User: The target is the bacterial molybdopterin synthase sulfur carrier subunit.

Target sequence: MAIVFIPYVLRKYCDNKSIVEINASNLGELIENLKKLYPGTKAHIIEDGAIKPGVAAVVNHTTTTKGLLEKIDQDSEIHFINAVSGGIS

Starting nanobody, numbered sequentially along the chain: QVQLVESGGGPVEAGGSLRLSCAASGRFVSRVNMAWFRQAPGKEREFLSVLYRSDGGTSIADSVKGRFTMSRDPAKITVYLQMNGLKPEDTAVYYCAALPSVGRSSSYDVEDVADWGQGTQVTVSS

Backbone model:
Amino acid sequence: MAIVFIPYVLRKYCDNKSIVEINASNLGELIENLKKLYPGTKAHIIEDGAIKPGVAAVVNHTTTTKGLLEKIDQDSEIHFINAVSGGIS
Amino acid sequence: QVQLVESGGGPVEAGGSLRLSCAASGRFVSRVNMAWFRQAPGKEREFLSVLYRSDGGTSIADSVKGRFTMSRDPAKITVYLQMNGLKPEDTAVYYCAALPSVGRSSSYDVEDVADWGQGTQVTVSS
């Protein structure tokens, strides 16, 4: 299962969990399965069928270049971060 | 989640030393960075130090640099905060924290924290 680190702003939708496990083979499936387990999560990640402006998805310490088609393997680590957070200037 | 248990707090005289320990356990313990925060009476919780899981490197807040050192026992999932030259203003509840391992920041906010310990009281008398 992929390991998803839940950002602070989404934890209220995830029973206040900070880390969850999700079965998925790509990022799009992962986000859909996250929504199924925790309603309200997808709307904060996806807009108009794509990752929202201002959100970055990080798969195994690399910001995705394939968007929702990015492949996810067993034990992949997934983060959703602010794309313009303090580490990016 | 990551379970965190702090120990080693207590009363200490000004100029003294204490070593705090944090025992970490749980399914994701190997997937997080470890950190120390503190909260003095009437103040907000403040970042003190982080140890990065990737290489065991550390970053220490300027307010305690030169007095506090963070370390790890790699054979156990235990991190330490060595506190030297303690002052009455160091009186606080000290918290162990688990951080997401994305990025490599030199300081963190309370909102960055994934899991908190229960805290251990340090009281520095003059």

Reply: Every structure and binding effect described here comes from computation rather than measurement.

User: What does methionine in place of the binder's Pro100, in CDR3, do?

Reply: It is predicted to be tolerated. Proline rests against the target's Phe5, and the longer methionine keeps that contact while also reaching Ile6. The extra reach brings no clear gain, so the starting design remains the running best.

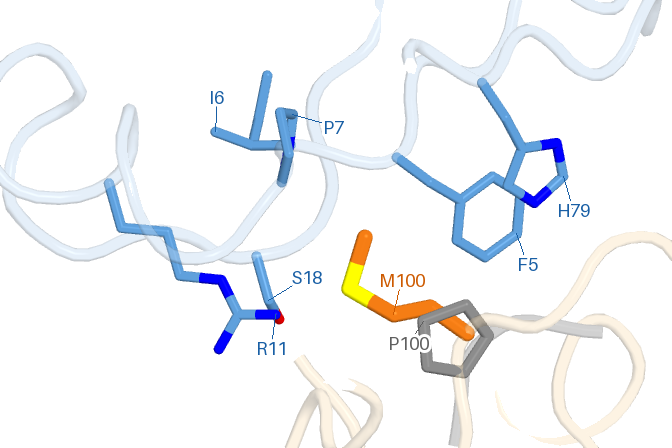
Methionine in place of Pro100 near the target's Phe5 and Ile6, with the old side chain gray, the new one orange and target residues blue. The close-ups each come from a single predicted structure, whose polar contacts are dashed; a bond that most other predictions lack is treated as absent in the text.

User: And serine in place of Val102, in the same loop?

Reply: That swap is predicted to be damaging. Valine sits against the target's Val58 and His79, whereas the serine candidate cannot be placed reliably on the target. A small polar side chain probably covers this patch poorly.

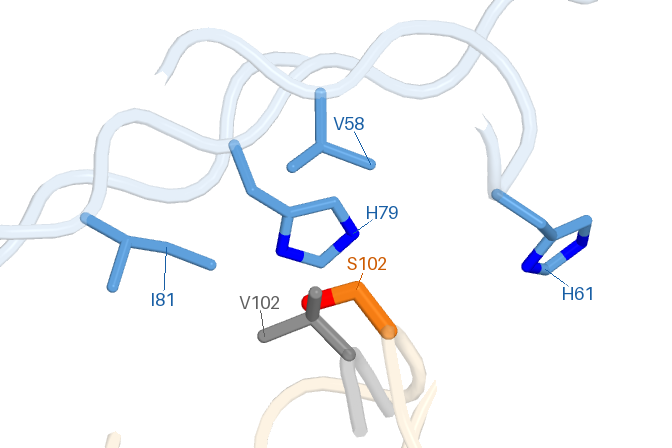
Serine in place of Val102, with the target's Val58 and His79.

User: How about glutamine in place of Glu111, also in CDR3?

Reply: This is predicted to be tolerated, with no real change. Both side chains lie against the target's Tyr8, which suggests that this contact does not need the negative charge. Glutamate stays.

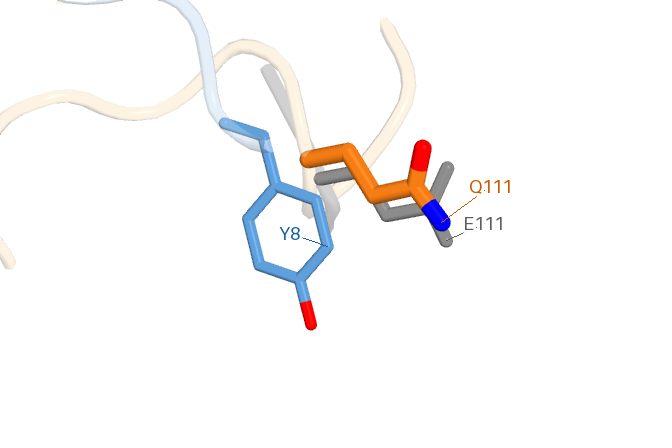
Glutamine in place of Glu111, beside the target's Tyr8.

User: What about glutamine in place of nearby Val113?

Reply: The prediction is that it is damaging. Valine's backbone hydrogen-bonds to the target's Arg11, and with glutamine the binding arrangement becomes uncertain. Glutamine has the same backbone atoms, so that bond alone does not explain the loss; the branched valine may help shape the loop.

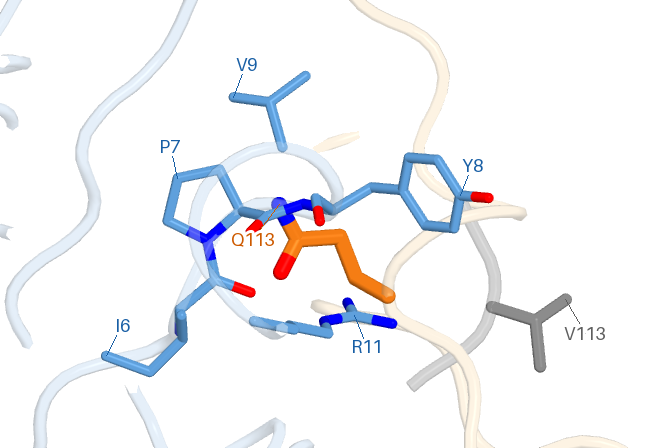
Glutamine in place of Val113, laid onto the earlier design's pose near the target's Tyr8 and Arg11.

User: In CDR1, how does valine in place of Phe28 fare?

Reply: It is predicted to be severely damaging. The phenyl ring lies across the target's Ile3, Ile19 and Glu21, but the valine candidate has no dependable placement. Valine is probably too short to span that surface.

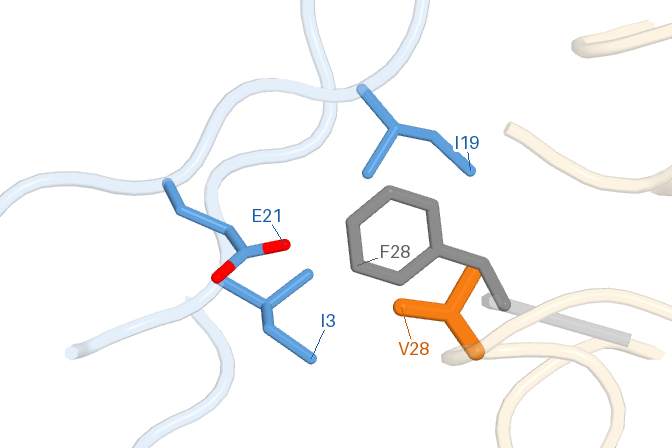
Valine in place of Phe28, with the target's Ile3, Ile19 and Glu21.

User: And leucine in place of Phe28?

Reply: Leucine is also predicted to be damaging, though less so than valine. The modelling again fails to settle on a binding position. Hydrophobic character alone seems unable to replace the ring's contact with the target's isoleucines.

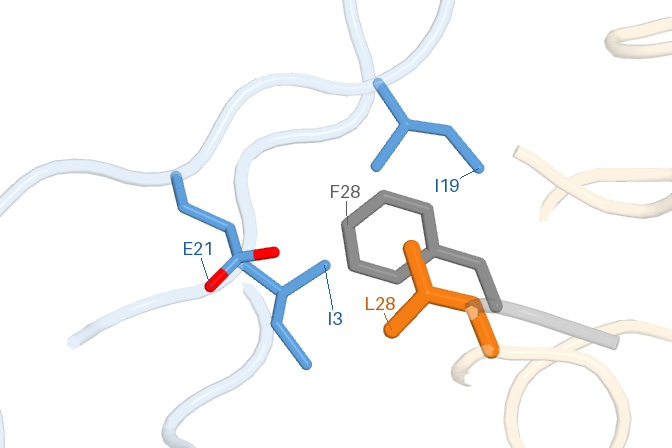
Leucine in place of Phe28, with the target's Ile3, Ile19 and Glu21.

User: What happens with tyrosine in place of Phe28?

Reply: Tyrosine is predicted to be tolerated. It keeps the ring's contacts with the target's Ile3, Ile19 and Glu21, and adds a hydrogen bond to Glu21. That bond yields no clear benefit, perhaps because it only replaces bonds to water. Phenylalanine stays.

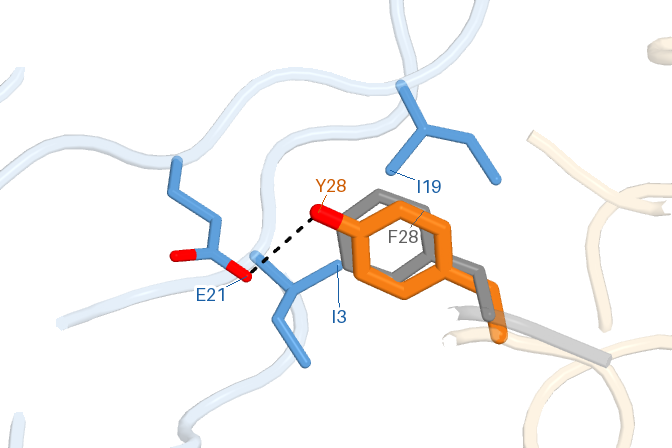
Tyrosine in place of Phe28, with the target's Ile3, Ile19 and Glu21.

User: And isoleucine in place of Phe28?

Reply: This candidate is predicted to be severely damaging. Phenylalanine's fit on the target gives way to an unresolved arrangement. Isoleucine and valine both branch next to the backbone and both fare worse than leucine, so that shape may be especially awkward here.

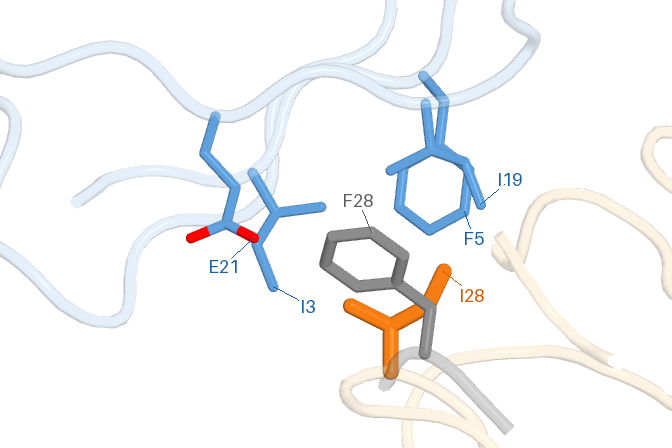
Isoleucine in place of Phe28, with the target's Ile3, Phe5, Ile19 and Glu21.

User: Next door in CDR1, what does threonine in place of Arg27 do?

Reply: It is predicted to be damaging. Arginine lies along the target's Glu21 and forms a salt bridge with it, while the threonine candidate's position is uncertain. A short, neutral side chain cannot supply that charge pairing, which is the likely cost.

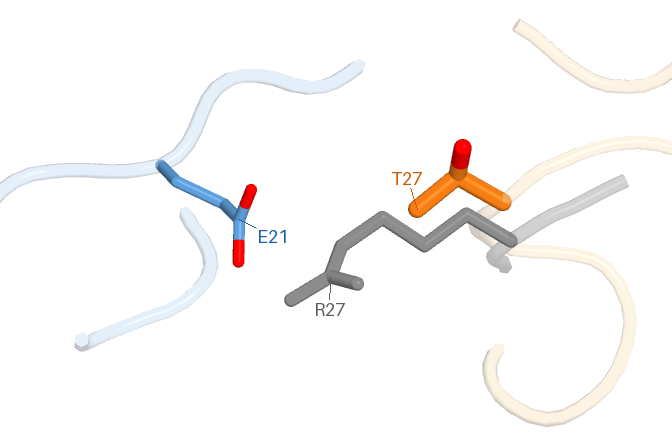
Threonine in place of Arg27, near the target's Glu21.

User: How about isoleucine in place of Arg31, further along CDR1?

Reply: That is predicted to be tolerated. Arginine touches the target's Ile3, hydrogen-bonds to the backbone of Asp75 and forms a salt bridge with Glu77. Isoleucine gives up the polar links but nestles against Ile3, Phe5 and Glu77, apparently an even trade. The running best keeps arginine.

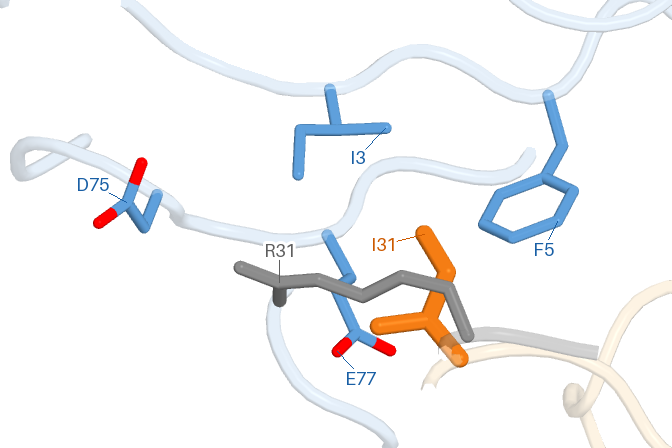
Isoleucine in place of Arg31, with the target's Ile3, Phe5, Asp75 and Glu77.

User: Back in CDR3, what about isoleucine in place of Val102?

Reply: The swap is predicted to be tolerated, without a gain, so valine stays. Isoleucine meets the same target residues, Val58 and His79. Set beside the serine result, this suggests that the patch favors a nonpolar side chain and has room for an extra carbon.

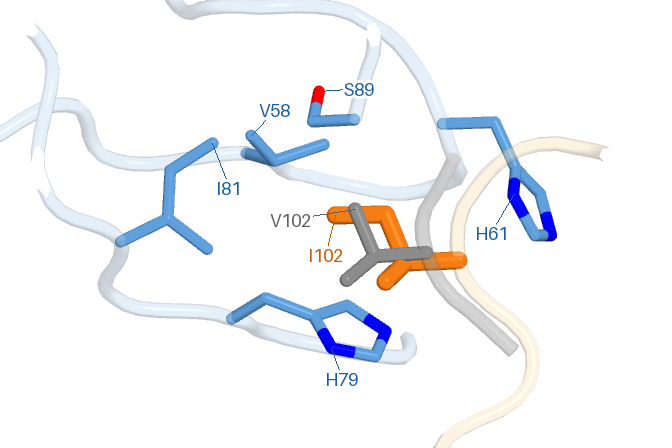
Isoleucine in place of Val102, with the target's Val58 and His79.

User: And tryptophan in place of Arg27?

Reply: Tryptophan is predicted to be severely damaging. The running best has a salt bridge here to the target's Glu21, but this candidate finds no trustworthy fit. Like threonine it lacks the charge, and its rigid bulk may add to the penalty.

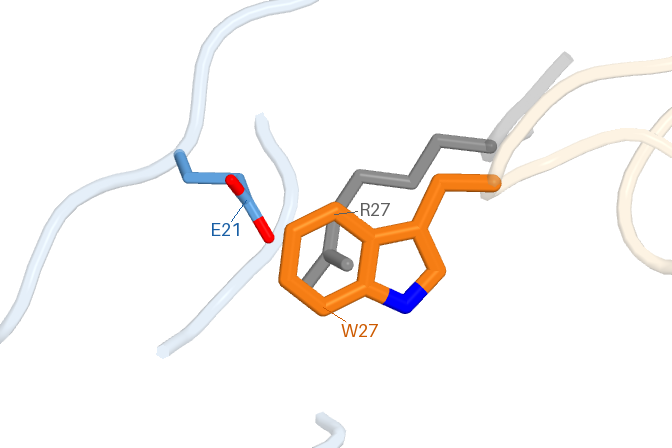
Tryptophan in place of Arg27, near the target's Glu21.

User: What does glycine in place of Ala114, in CDR3, do?

Reply: It is predicted to be advantageous, and this candidate becomes the running best. Alanine's backbone hydrogen-bonds to the target's Ser18, whereas glycine only grazes Arg11 and Ser18. The binder's Pro100 also loses its contact with the target's Phe5. These losses do not explain the gain; glycine's flexibility may let the loop settle more comfortably.

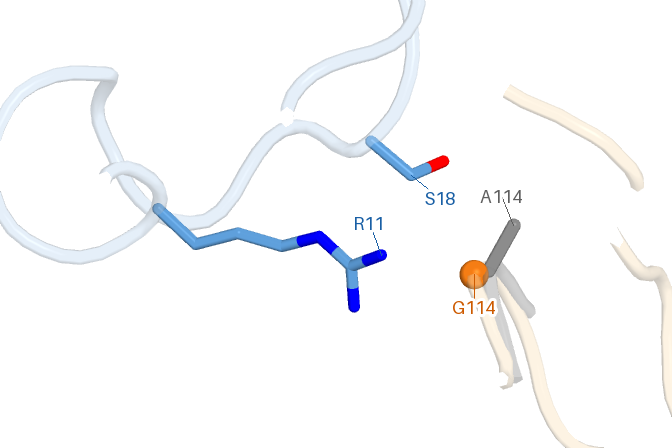
Glycine in place of Ala114, with the target's Arg11 and Ser18.

User: With Gly114 carried forward, how does methionine in place of Phe28 fare?

Reply: Methionine is predicted to be damaging. It reaches the same target residues as phenylalanine, Ile3, Ile19 and Glu21, so the difference may lie in the quality of the fit. A flat, rigid ring probably covers them better than a flexible chain.

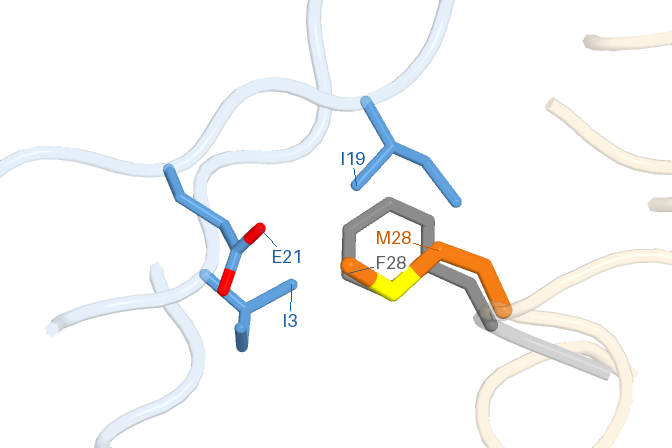
Methionine in place of Phe28, with the target's Ile3, Ile19 and Glu21.

User: What about arginine in place of Glu111?

Reply: This swap is predicted to be advantageous, and it joins Gly114 in the running best. Old and new side chains both rest on the target's Tyr8, so the contacts alone do not show why. Since neutral glutamine makes no difference in the starting design, the benefit may come from arginine itself, whose positive, flat tip can interact well with an aromatic ring.

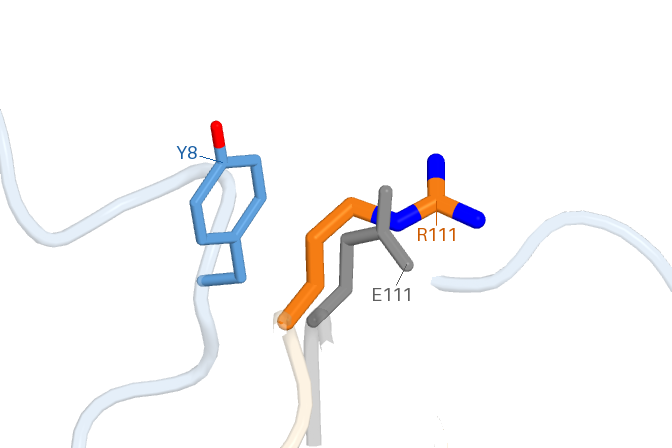
Arginine in place of Glu111, beside the target's Tyr8.

User: And asparagine in place of Arg27?

Reply: The prediction is that asparagine is damaging. The salt bridge to the target's Glu21 disappears, and the new side chain makes no lasting contact with the target. Polarity without arginine's length and charge appears insufficient, so arginine stays.

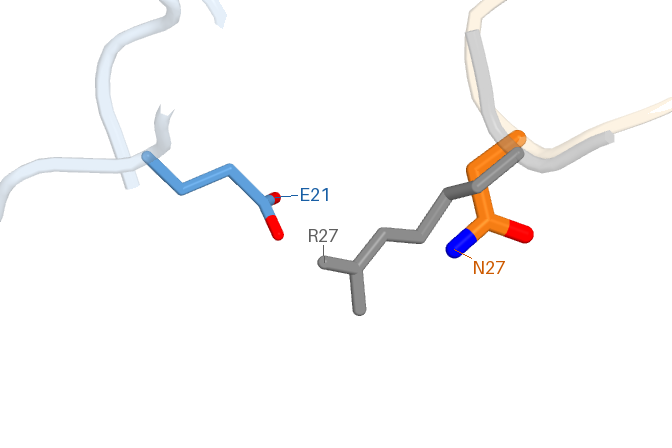
Asparagine in place of Arg27, near the target's Glu21.

User: How about serine in place of Gly114?

Reply: It is predicted to be severely damaging. Where glycine just brushes the target's Arg11 and Ser18, serine restores the backbone hydrogen bond to Ser18, so the contacts do not account for the loss. Alanine also makes that bond and also trails glycine, suggesting that a side chain here hinders the loop. Glycine stays.

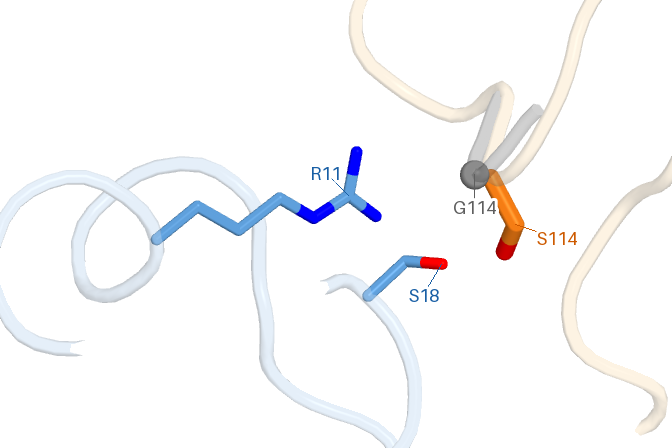
Serine in place of Gly114, with the target's Arg11 and Ser18.

User: Which design comes out best overall?

Reply: The one with glycine in place of Ala114 and arginine in place of Glu111. It is predicted to bind far better than the starting design, though its modelled interface carries only moderate confidence.

Final sequence: QVQLVESGGGPVEAGGSLRLSCAASGRFVSRVNMAWFRQAPGKEREFLSVLYRSDGGTSIADSVKGRFTMSRDPAKITVYLQMNGLKPEDTAVYYCAALPSVGRSSSYDVRDVGDWGQGTQVTVSS

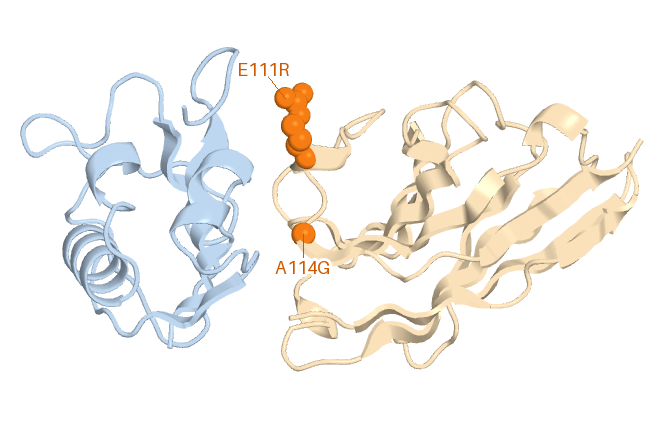
The whole final complex, with the target pale blue, the binder pale orange and the changed positions, Arg111 and Gly114, as orange spheres.

User: What does this target want from a binder?

Reply: In CDR1, the predictions favor phenylalanine or tyrosine at 28, lying over the target's Ile3, Ile19 and Glu21, and arginine at 27 to pair with Glu21. In CDR3, they favor valine or isoleucine at 102 against the target's Val58 and His79, arginine at 111 on Tyr8, valine at 113 with its backbone bonded to Arg11, and glycine at 114. Binder positions 31 and 100 look more forgiving, accepting isoleucine and methionine respectively.

The final model also has the binder's Arg53 and Ser101 engaging the target's Glu77, and its Gln1 and Asp115 bonding to the target's Ser18, though no candidate tests their importance.

The predictions argue against nonaromatic side chains at 28, especially valine and isoleucine, against neutral replacements at 27, and against serine at 102 or 114 and glutamine at 113. An added contact or hydrogen bond does not by itself make a design better.